# Mutating a nanobody against a bacterial HicB-like antitoxin

Target, a HicB-like antitoxin domain-containing protein (possibly a single domain of it): MEYTAIIEKTESGMYVAQCEQIPQAITQGKTLKEVKENLIDAINLCLEYNKEETIKQHKGLKYIRRKIVVAK

Starting nanobody (VHH): QVQLQESGGGLVQPGGSLRLSCAASGFTFSDYTMYWVRQAPEKGLEWVSTISLDGNRIYYKDSVKGRFTVSRDNAKNTLYLQMNSLKPEDAAQYYCATFYNDGGKTQEYRGQGTQVTVSS

In silico complex, binder last:
């Protein structure tokens, strides 16, 4: 799955990036490379937390897991 | 050197309130998005809240929305988490965090944490 970074430059010269698909993933960096790397890490943190929360909500239930592909 | 130190944790009854603080030093705090994360004994790290560098973009996990308020004071290099209507499920070690790149690789920096205990 691909994610979209929305990147802007602040008055201080820092880049700020926010994930379009995961808006709570916001980070900063001194270069475009740094802000992209930081955003990837923030996205992974948010995804891991969302996954764990969803699994916890199903604690004590019988369930199956299936992978699905979401086309555009 | 990036330093983060959380404080303000404690023991409260269900329905009670606590205000956590996170003192930051060693970097230009006003340039960094900050996160609150928490960890309970039998669980992994859990994202709680994000606040952008200027405080204008604020996000919460669903289970705390409406009860928790994140804020920051960039002049004091301090991040806050006001926790109201606390539930036993909120009991955890709370950390403030940021992502920082010191010229090579991005690293997550967290403080030592502060313990929040909710008991009936």
């Amino acid at each position: 799955m691909e994610y979209t970074a929305i990147i802007e430059k602040t008055e201080s010269g820092m880049y700020v990036a926010q994930c379009e698909q995961i808006p709570q993933a916001i980070t900063q960096g001194k270069t475009l490379k740094e802000v992209k790397e930081n955003l990837i890490d923030a996205i992974n943190l948010c995804l891991e937390y969302n996954k764990e929360e969803t699994i916890k909500q199903h604690k004590g239930l019988k369930y199956i897991r299936r992978k699905i592909v979401v086309a555009k | 050197q990036v330093q983060l130190q959380e404080s303000g944790g404690g023991l409260v009854q269900p329905g009670g309130s606590l205000r956590l603080s996170c003192a930051a030093s060693g970097f230009t705090f006003s340039d960094y998005t900050m996160y609150w994360v928490r960890q309970a004994p039998e669980k992994g790290l859990e994202w709680v809240s994000t606040i952008s560098l200027d405080g204008n973009r604020i996000y919460y996990k669903d289970s705390v929305k409406g009860r928790f308020t994140v804020s920051r004071d960039n002049a004091k290099n301090t991040l806050y988490l006001q926790m109201n209507s606390l539930k036993p499920e909120d009991a955890a070690q709370y950390y403030c965090a940021t992502f920082y790149n010191d010229g090579g690789k991005t690293q997550e920096y967290r403080g030592q944490g502060t313990q929040v205990t909710v008991s009936s």

The site spans target strands, carrying Glu8, Met14, Val16, Gln18, Ile26 and Gln28, a loop with Pro23 and Gln24, and a helical face with Asp41, Ala42, Leu45 and Tyr49. The binder's CDR1 and CDR2 cover the strands and loop, while its framework and CDR3 meet the helical face. Numbering is sequential along each chain and follows no antibody scheme.

All structures and binding outcomes here are computed, not measured.

## CDR1 and CDR2 on the strands, and the middle of CDR3

The first variant combines T50Q and Y59L in CDR2, and predicted affinity decreases from the start. Binder Thr50 hydrogen-bonds to the backbone of target Gln24, binder Tyr59 bonds to target Gln18, and both lie against target Gln24 and Ile26. The variant cannot be placed reliably, so its contacts are unknown, and neither mutation can be blamed alone.

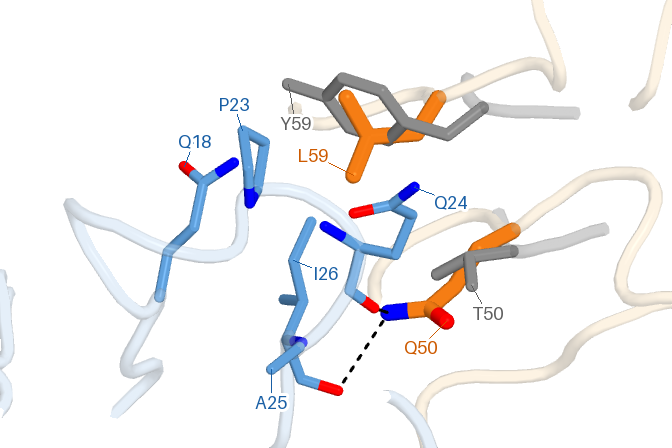
T50Q and Y59L near target Gln18, Pro23, Gln24 and Ile26, with old side chains gray, new ones orange and target residues blue. Only one of the repeated predictions is pictured each time, with dashes for its possible hydrogen bonds; a bond that most other predictions lack is treated as absent in the text.

D31H in CDR1 is inferior by the score. Binder Asp31 rests against target Met14, but the histidine variant has no dependable pose, which leaves the cause open.

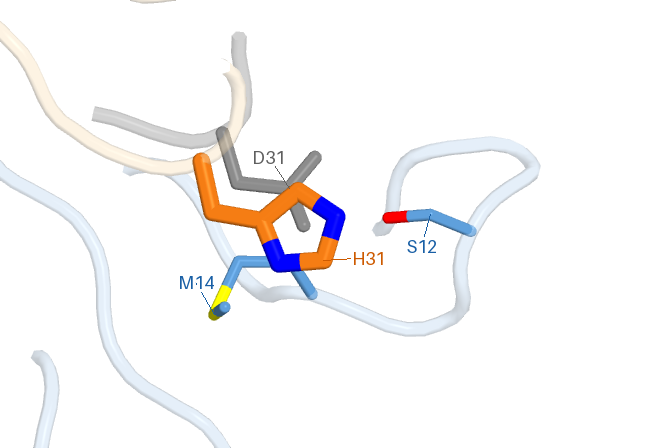
D31H beside target Ser12 and Met14.

With T33A in CDR1 and G104Y in CDR3, the modelled interface improves, and this variant becomes the running best. Binder Ala33 keeps the backbone hydrogen bond to target Gln28, giving up threonine's side-chain bond to it and the contact with target Ile26. Binder Gly104 only grazes target Glu37, and Tyr104 finds no lasting partner.

Elsewhere, binder Trp47 gains target Cys46, binder Leu53 gains target Met14, and binder Glu108 hydrogen-bonds to target Tyr49, while bonds to target Gln18 and Ile26 disappear. The benefit may come from this rearrangement, but cannot be assigned to either mutation.

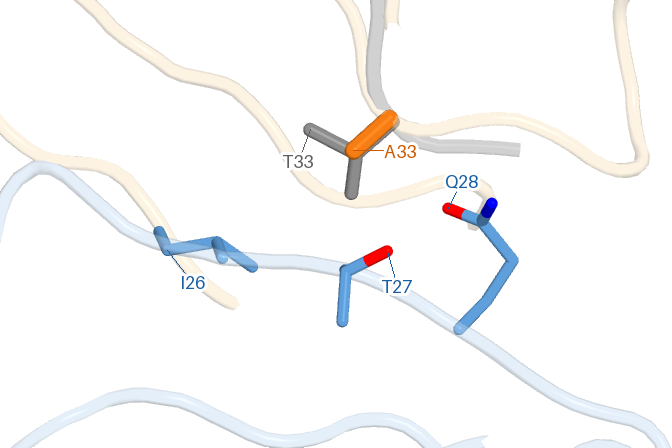
T33A beside target Ile26, Thr27 and Gln28.

Adding N101Y in CDR3 has a negative predicted effect. Binder Asn101 hardly reaches target Asn38, whereas the tyrosine lies against target Glu34. Meanwhile binder Leu53 loses target Met14, a hydrophobic contact that may be worth more than the new one.

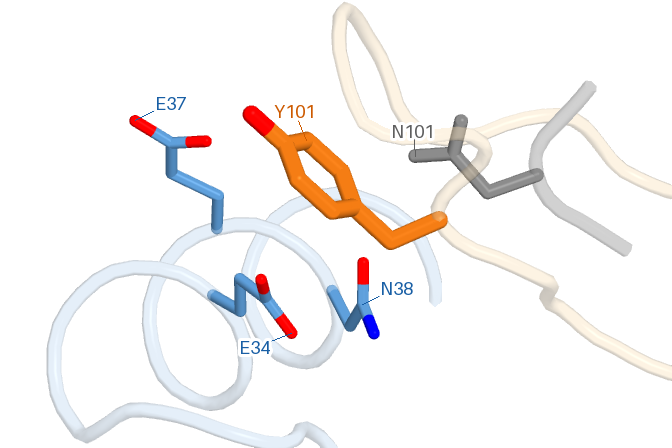
N101Y near target Glu34, Glu37 and Asn38.

## CDR2 near target Glu8, and CDR3 at the helix

S52R makes predicted affinity decrease sharply. The small binder Ser52 brushes target Val16 and Ile26, while arginine forms a salt bridge with target Glu8. The pose shifts, binder Trp47 leaves target Cys46 and Tyr49, and binder Thr50 loses its bond to the target Gln24 backbone. Accommodating the long side chain probably costs more than the charge pair returns.

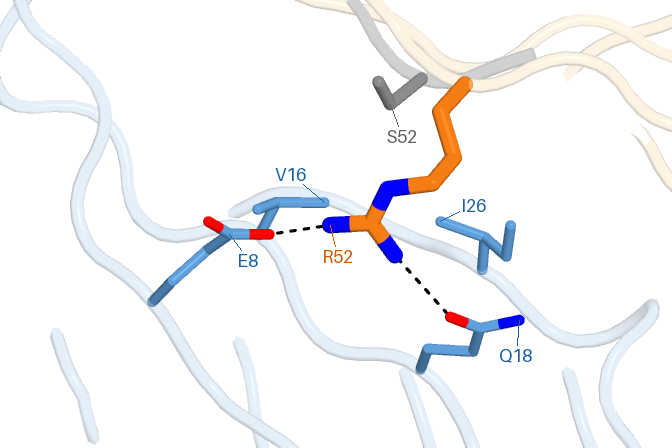
S52R among target Glu8, Val16, Gln18 and Ile26.

The modelled interface deteriorates with R57L. Binder Arg57 both lies on target Ile26 and pairs with target Glu8. Leucine preserves only the nonpolar contact, the pose moves, and binder Glu108 leaves target Tyr49. This suggests that the positive charge helps hold the binder in place.

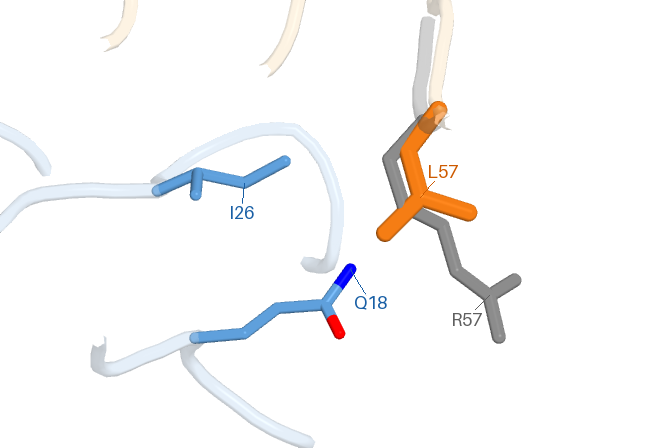
R57L near target Gln18 and Ile26, with the old binder superimposed on the new pose.

F99W in CDR3 is inferior to the running best by the score. Binder Phe99 sits on target Ala42 and Leu45. Tryptophan keeps both, reaches target Asp41 and makes a backbone hydrogen bond to target Gln28, though binder Arg57 loses target Ile26. The added contacts do not explain the result; the larger ring may suit this small hydrophobic patch less well.

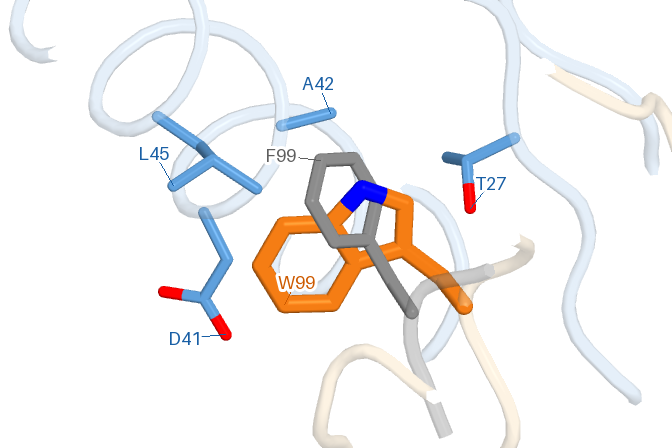
F99W against target Thr27, Asp41, Ala42 and Leu45.

For S52G with R57Q, the predicted effect is negative. Binder Gly52 has no stable contact where serine had marginal ones, and binder Gln57 stays on target Ile26 but swaps the salt bridge to target Glu8 for a hydrogen bond to target Gln18. The pose shifts too. Loss of the charge pair would fit R57L, although the glycine may contribute.

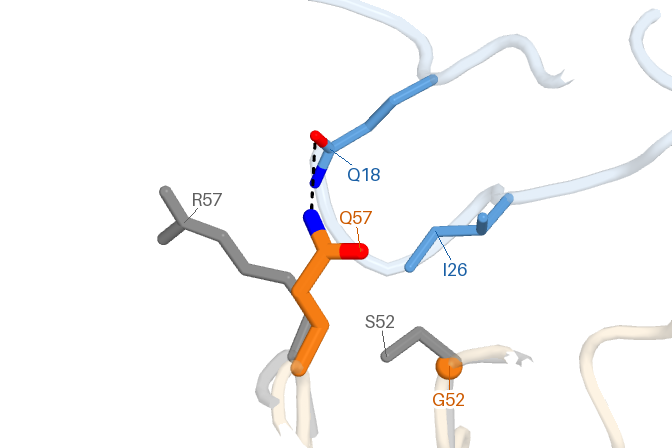
S52G and R57Q near target Gln18 and Ile26, with the old binder overlaid on the new pose.

Combining D54S and T106L makes the modelled interface deteriorate badly. Binder Asp54 only skims target Thr10, while binder Thr106 touches and hydrogen-bonds to target Asp41. A leucine side chain cannot make that bond, but with paired mutations and no trustworthy pose, this is only a possible cause.

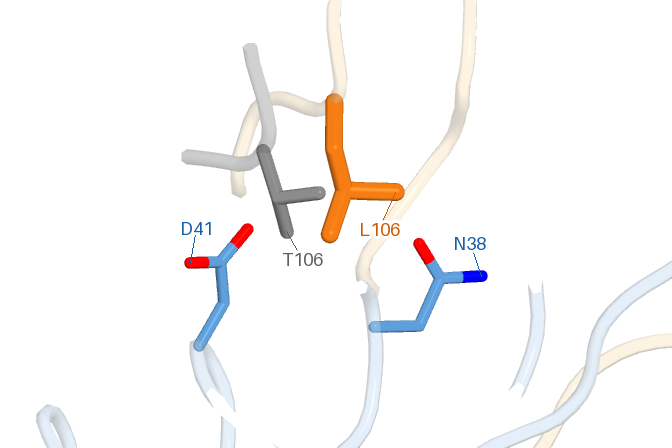
T106L beside target Asn38 and Asp41.

With F99I, predicted affinity increases greatly, and the mutation joins T33A and G104Y in the running best. Binder Ile99 covers the same target Ala42 and Leu45 as phenylalanine. The gains lie elsewhere: binder Val37, Ser52 and Arg57 settle against target Tyr49, Val16 and Glu8, respectively. Taken with F99W, this suggests that a compact aliphatic side chain lets the whole binder seat better than an aromatic ring does.

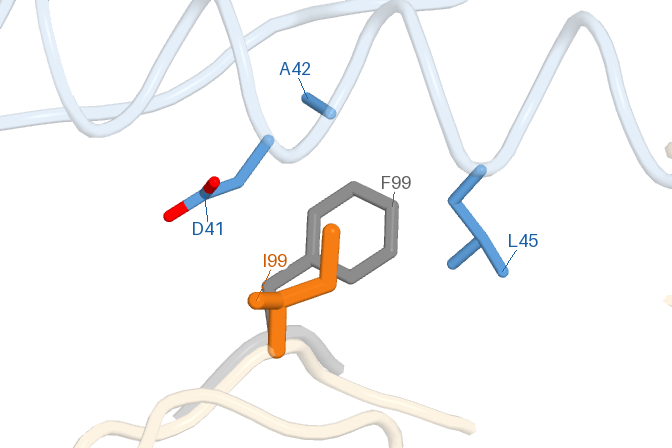
F99I against target Asp41, Ala42 and Leu45.

## Polar CDR3 positions and the other loops

T106S is far inferior to the new running best by the score. Binder Thr106 now simply rests on target Asp41; serine hydrogen-bonds to that residue and touches target Glu37 and Asn38. However, binder Trp47 loses target Leu45 and Cys46, and binder Ser52 loses target Val16. In this variant, lost packing seems to outweigh the polar gains.

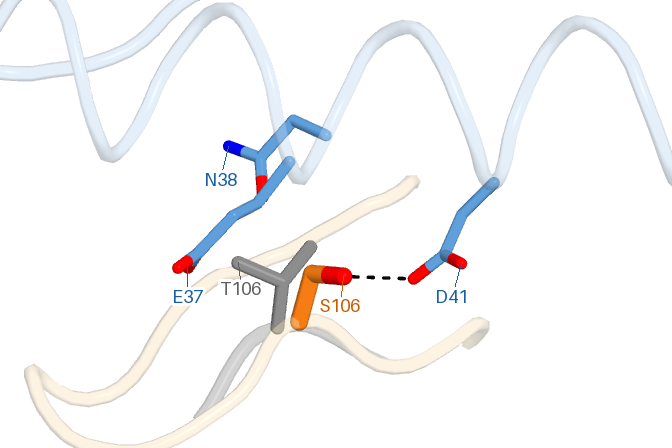
T106S near target Glu37, Asn38 and Asp41, with the old binder superimposed on the new pose.

Predicted affinity decreases with E108T. Binder Glu108 lies along target Leu45 and Tyr49 and hydrogen-bonds to the tyrosine, but the shorter threonine reaches only the leucine. The pose shifts, and the binder's framework Val37 and Leu45 also leave target Tyr49. Glutamate's reach probably helps anchor this end of the interface.

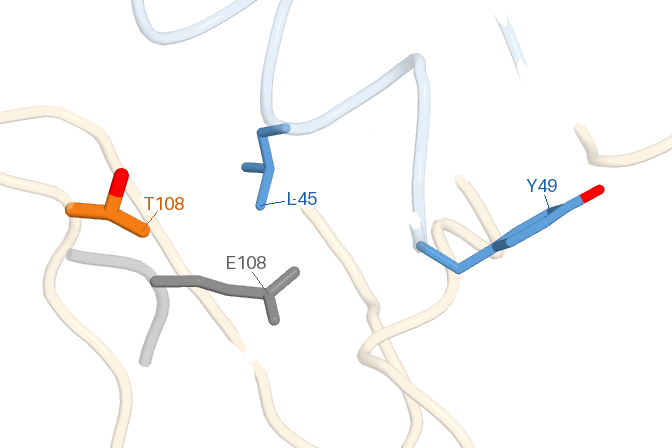
E108T beside target Leu45 and Tyr49.

N101Y, this time alongside Ile99, has a strongly negative predicted effect. Binder Asn101 has no persistent target contact here and the variant has no reliable pose, so contacts cannot explain the drop.

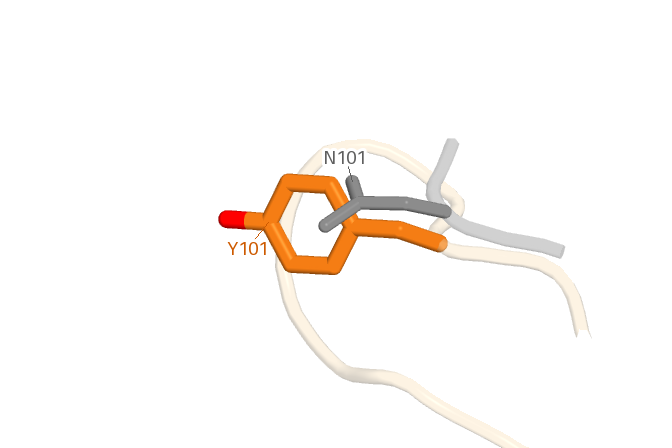
N101Y with the variant laid onto the earlier design's pose, where no target residue is close enough to draw.

When R57Q accompanies T106S, the modelled interface deteriorates. Binder Gln57 again trades the salt bridge with target Glu8 for a bond to target Gln18, and binder Ser106 bonds to target Asn38 and Asp41. The binder shifts, and its Val37 and Leu45 lose target Tyr49. The new hydrogen bonds apparently fail to compensate.

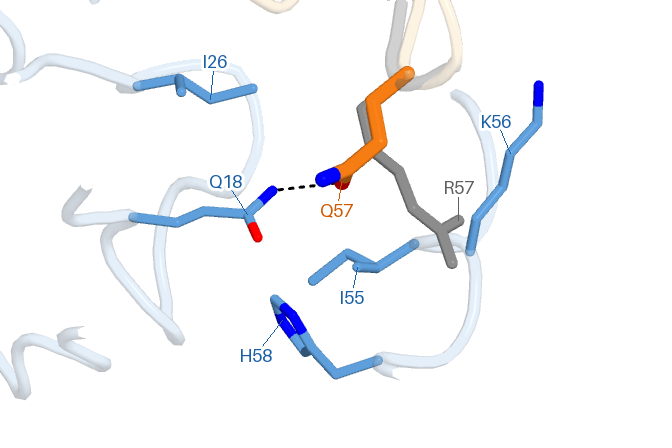
R57Q with target Gln18, Ile26, Ile55, Lys56 and His58, the old binder overlaid on the new pose.

T106S plus E108T is inferior by the score. Binder Ser106 bonds to target Asn38 and Asp41, while binder Thr108 keeps only target Leu45. As with E108T alone, the pose moves and framework contacts with target Tyr49 are lost, a plausible source of the penalty.

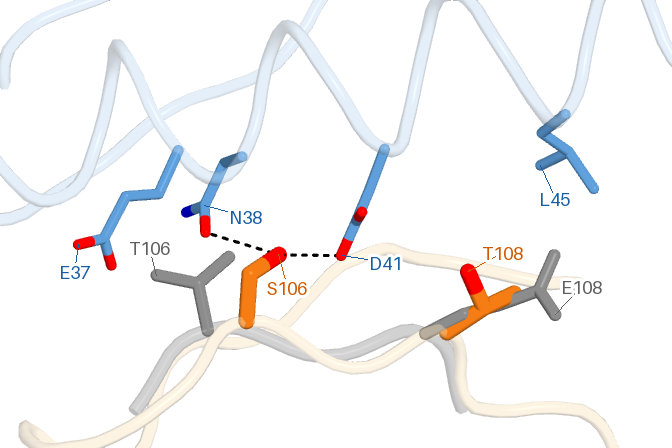
T106S and E108T along target Glu37, Asn38, Asp41 and Leu45, with the old binder laid onto the new pose.

Y100K together with N101Y makes predicted affinity decrease steeply. Neither original binder residue holds a steady target contact, and the variant's placement is uncertain. These positions may support the shape of CDR3, but N101Y alone already carries a large penalty, so the lysine's part is unclear.

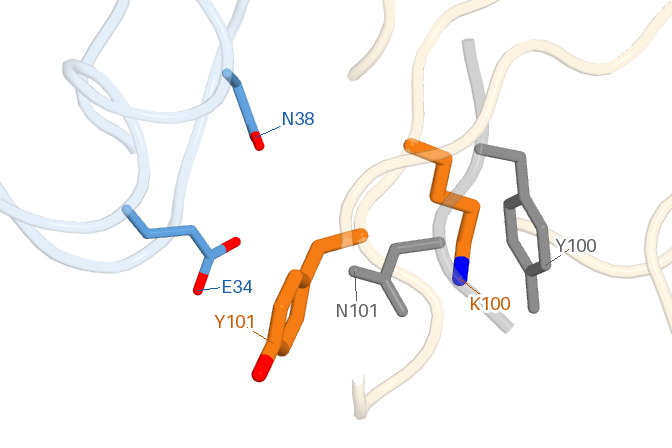
Y100K and N101Y near target Glu34 and Asn38.

Y32H with T106S leaves predicted affinity about unchanged, and the running best stays. Binder His32, like tyrosine, only grazes target Gln28, while binder Ser106 replaces packing against target Asp41 with a hydrogen bond. Histidine appears to offset the penalty of T106S alone, though these contacts do not show how.

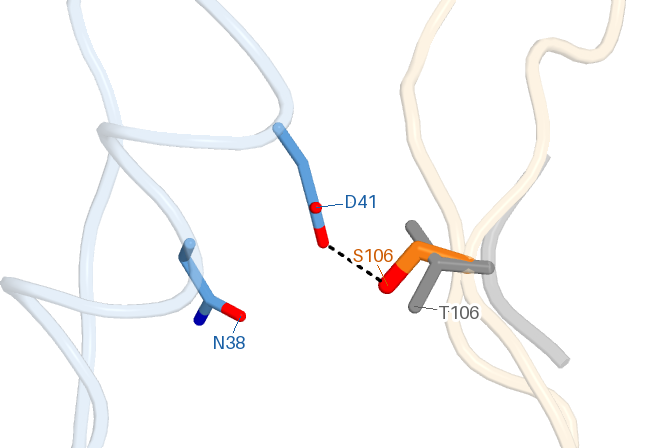
T106S beside target Asn38 and Asp41.

## The whole interface

The overall best carries T33A, F99I and G104Y. It is far superior to the start by the score, and its interface is modelled with confidence.

Final sequence: QVQLQESGGGLVQPGGSLRLSCAASGFTFSDYAMYWVRQAPEKGLEWVSTISLDGNRIYYKDSVKGRFTVSRDNAKNTLYLQMNSLKPEDAAQYYCATIYNDGYKTQEYRGQGTQVTVSS

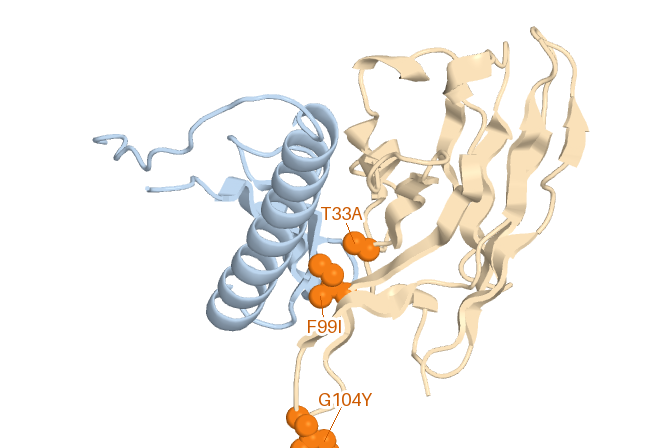
The final complex, with the target pale blue, the binder pale orange and the T33A, F99I and G104Y side chains as orange spheres.

On the helical face, the predictions favor compact, hydrophobic isoleucine at binder position 99, over target Ala42 and Leu45. They also favor keeping target Tyr49 surrounded by binder Val37, Leu45 and Trp47, with the long, hydrogen-bonding Glu108 alongside. Threonine is the safer choice at binder position 106, next to target Asp41, since serine breaks even only with Y32H.

Across the strands and loop, the favored design keeps a positive Arg57 opposite target Glu8, a small Ser52 by target Val16 and a hydrophobic Leu53 on target Met14. Binder Thr50 bonds to the target Gln24 backbone, and aromatic Tyr59 covers target Pro23 and Gln24. Binder position 33 bonds to target Gln28 through its backbone, so alanine suffices, at least alongside G104Y.

The predictions argue against aromatic bulk at binder position 99, arginine at 52, tyrosine at 101, losing the charge at 57 and shortening 108 to threonine. A new hydrogen bond or salt bridge is a poor guide by itself, because it often comes with lost packing elsewhere.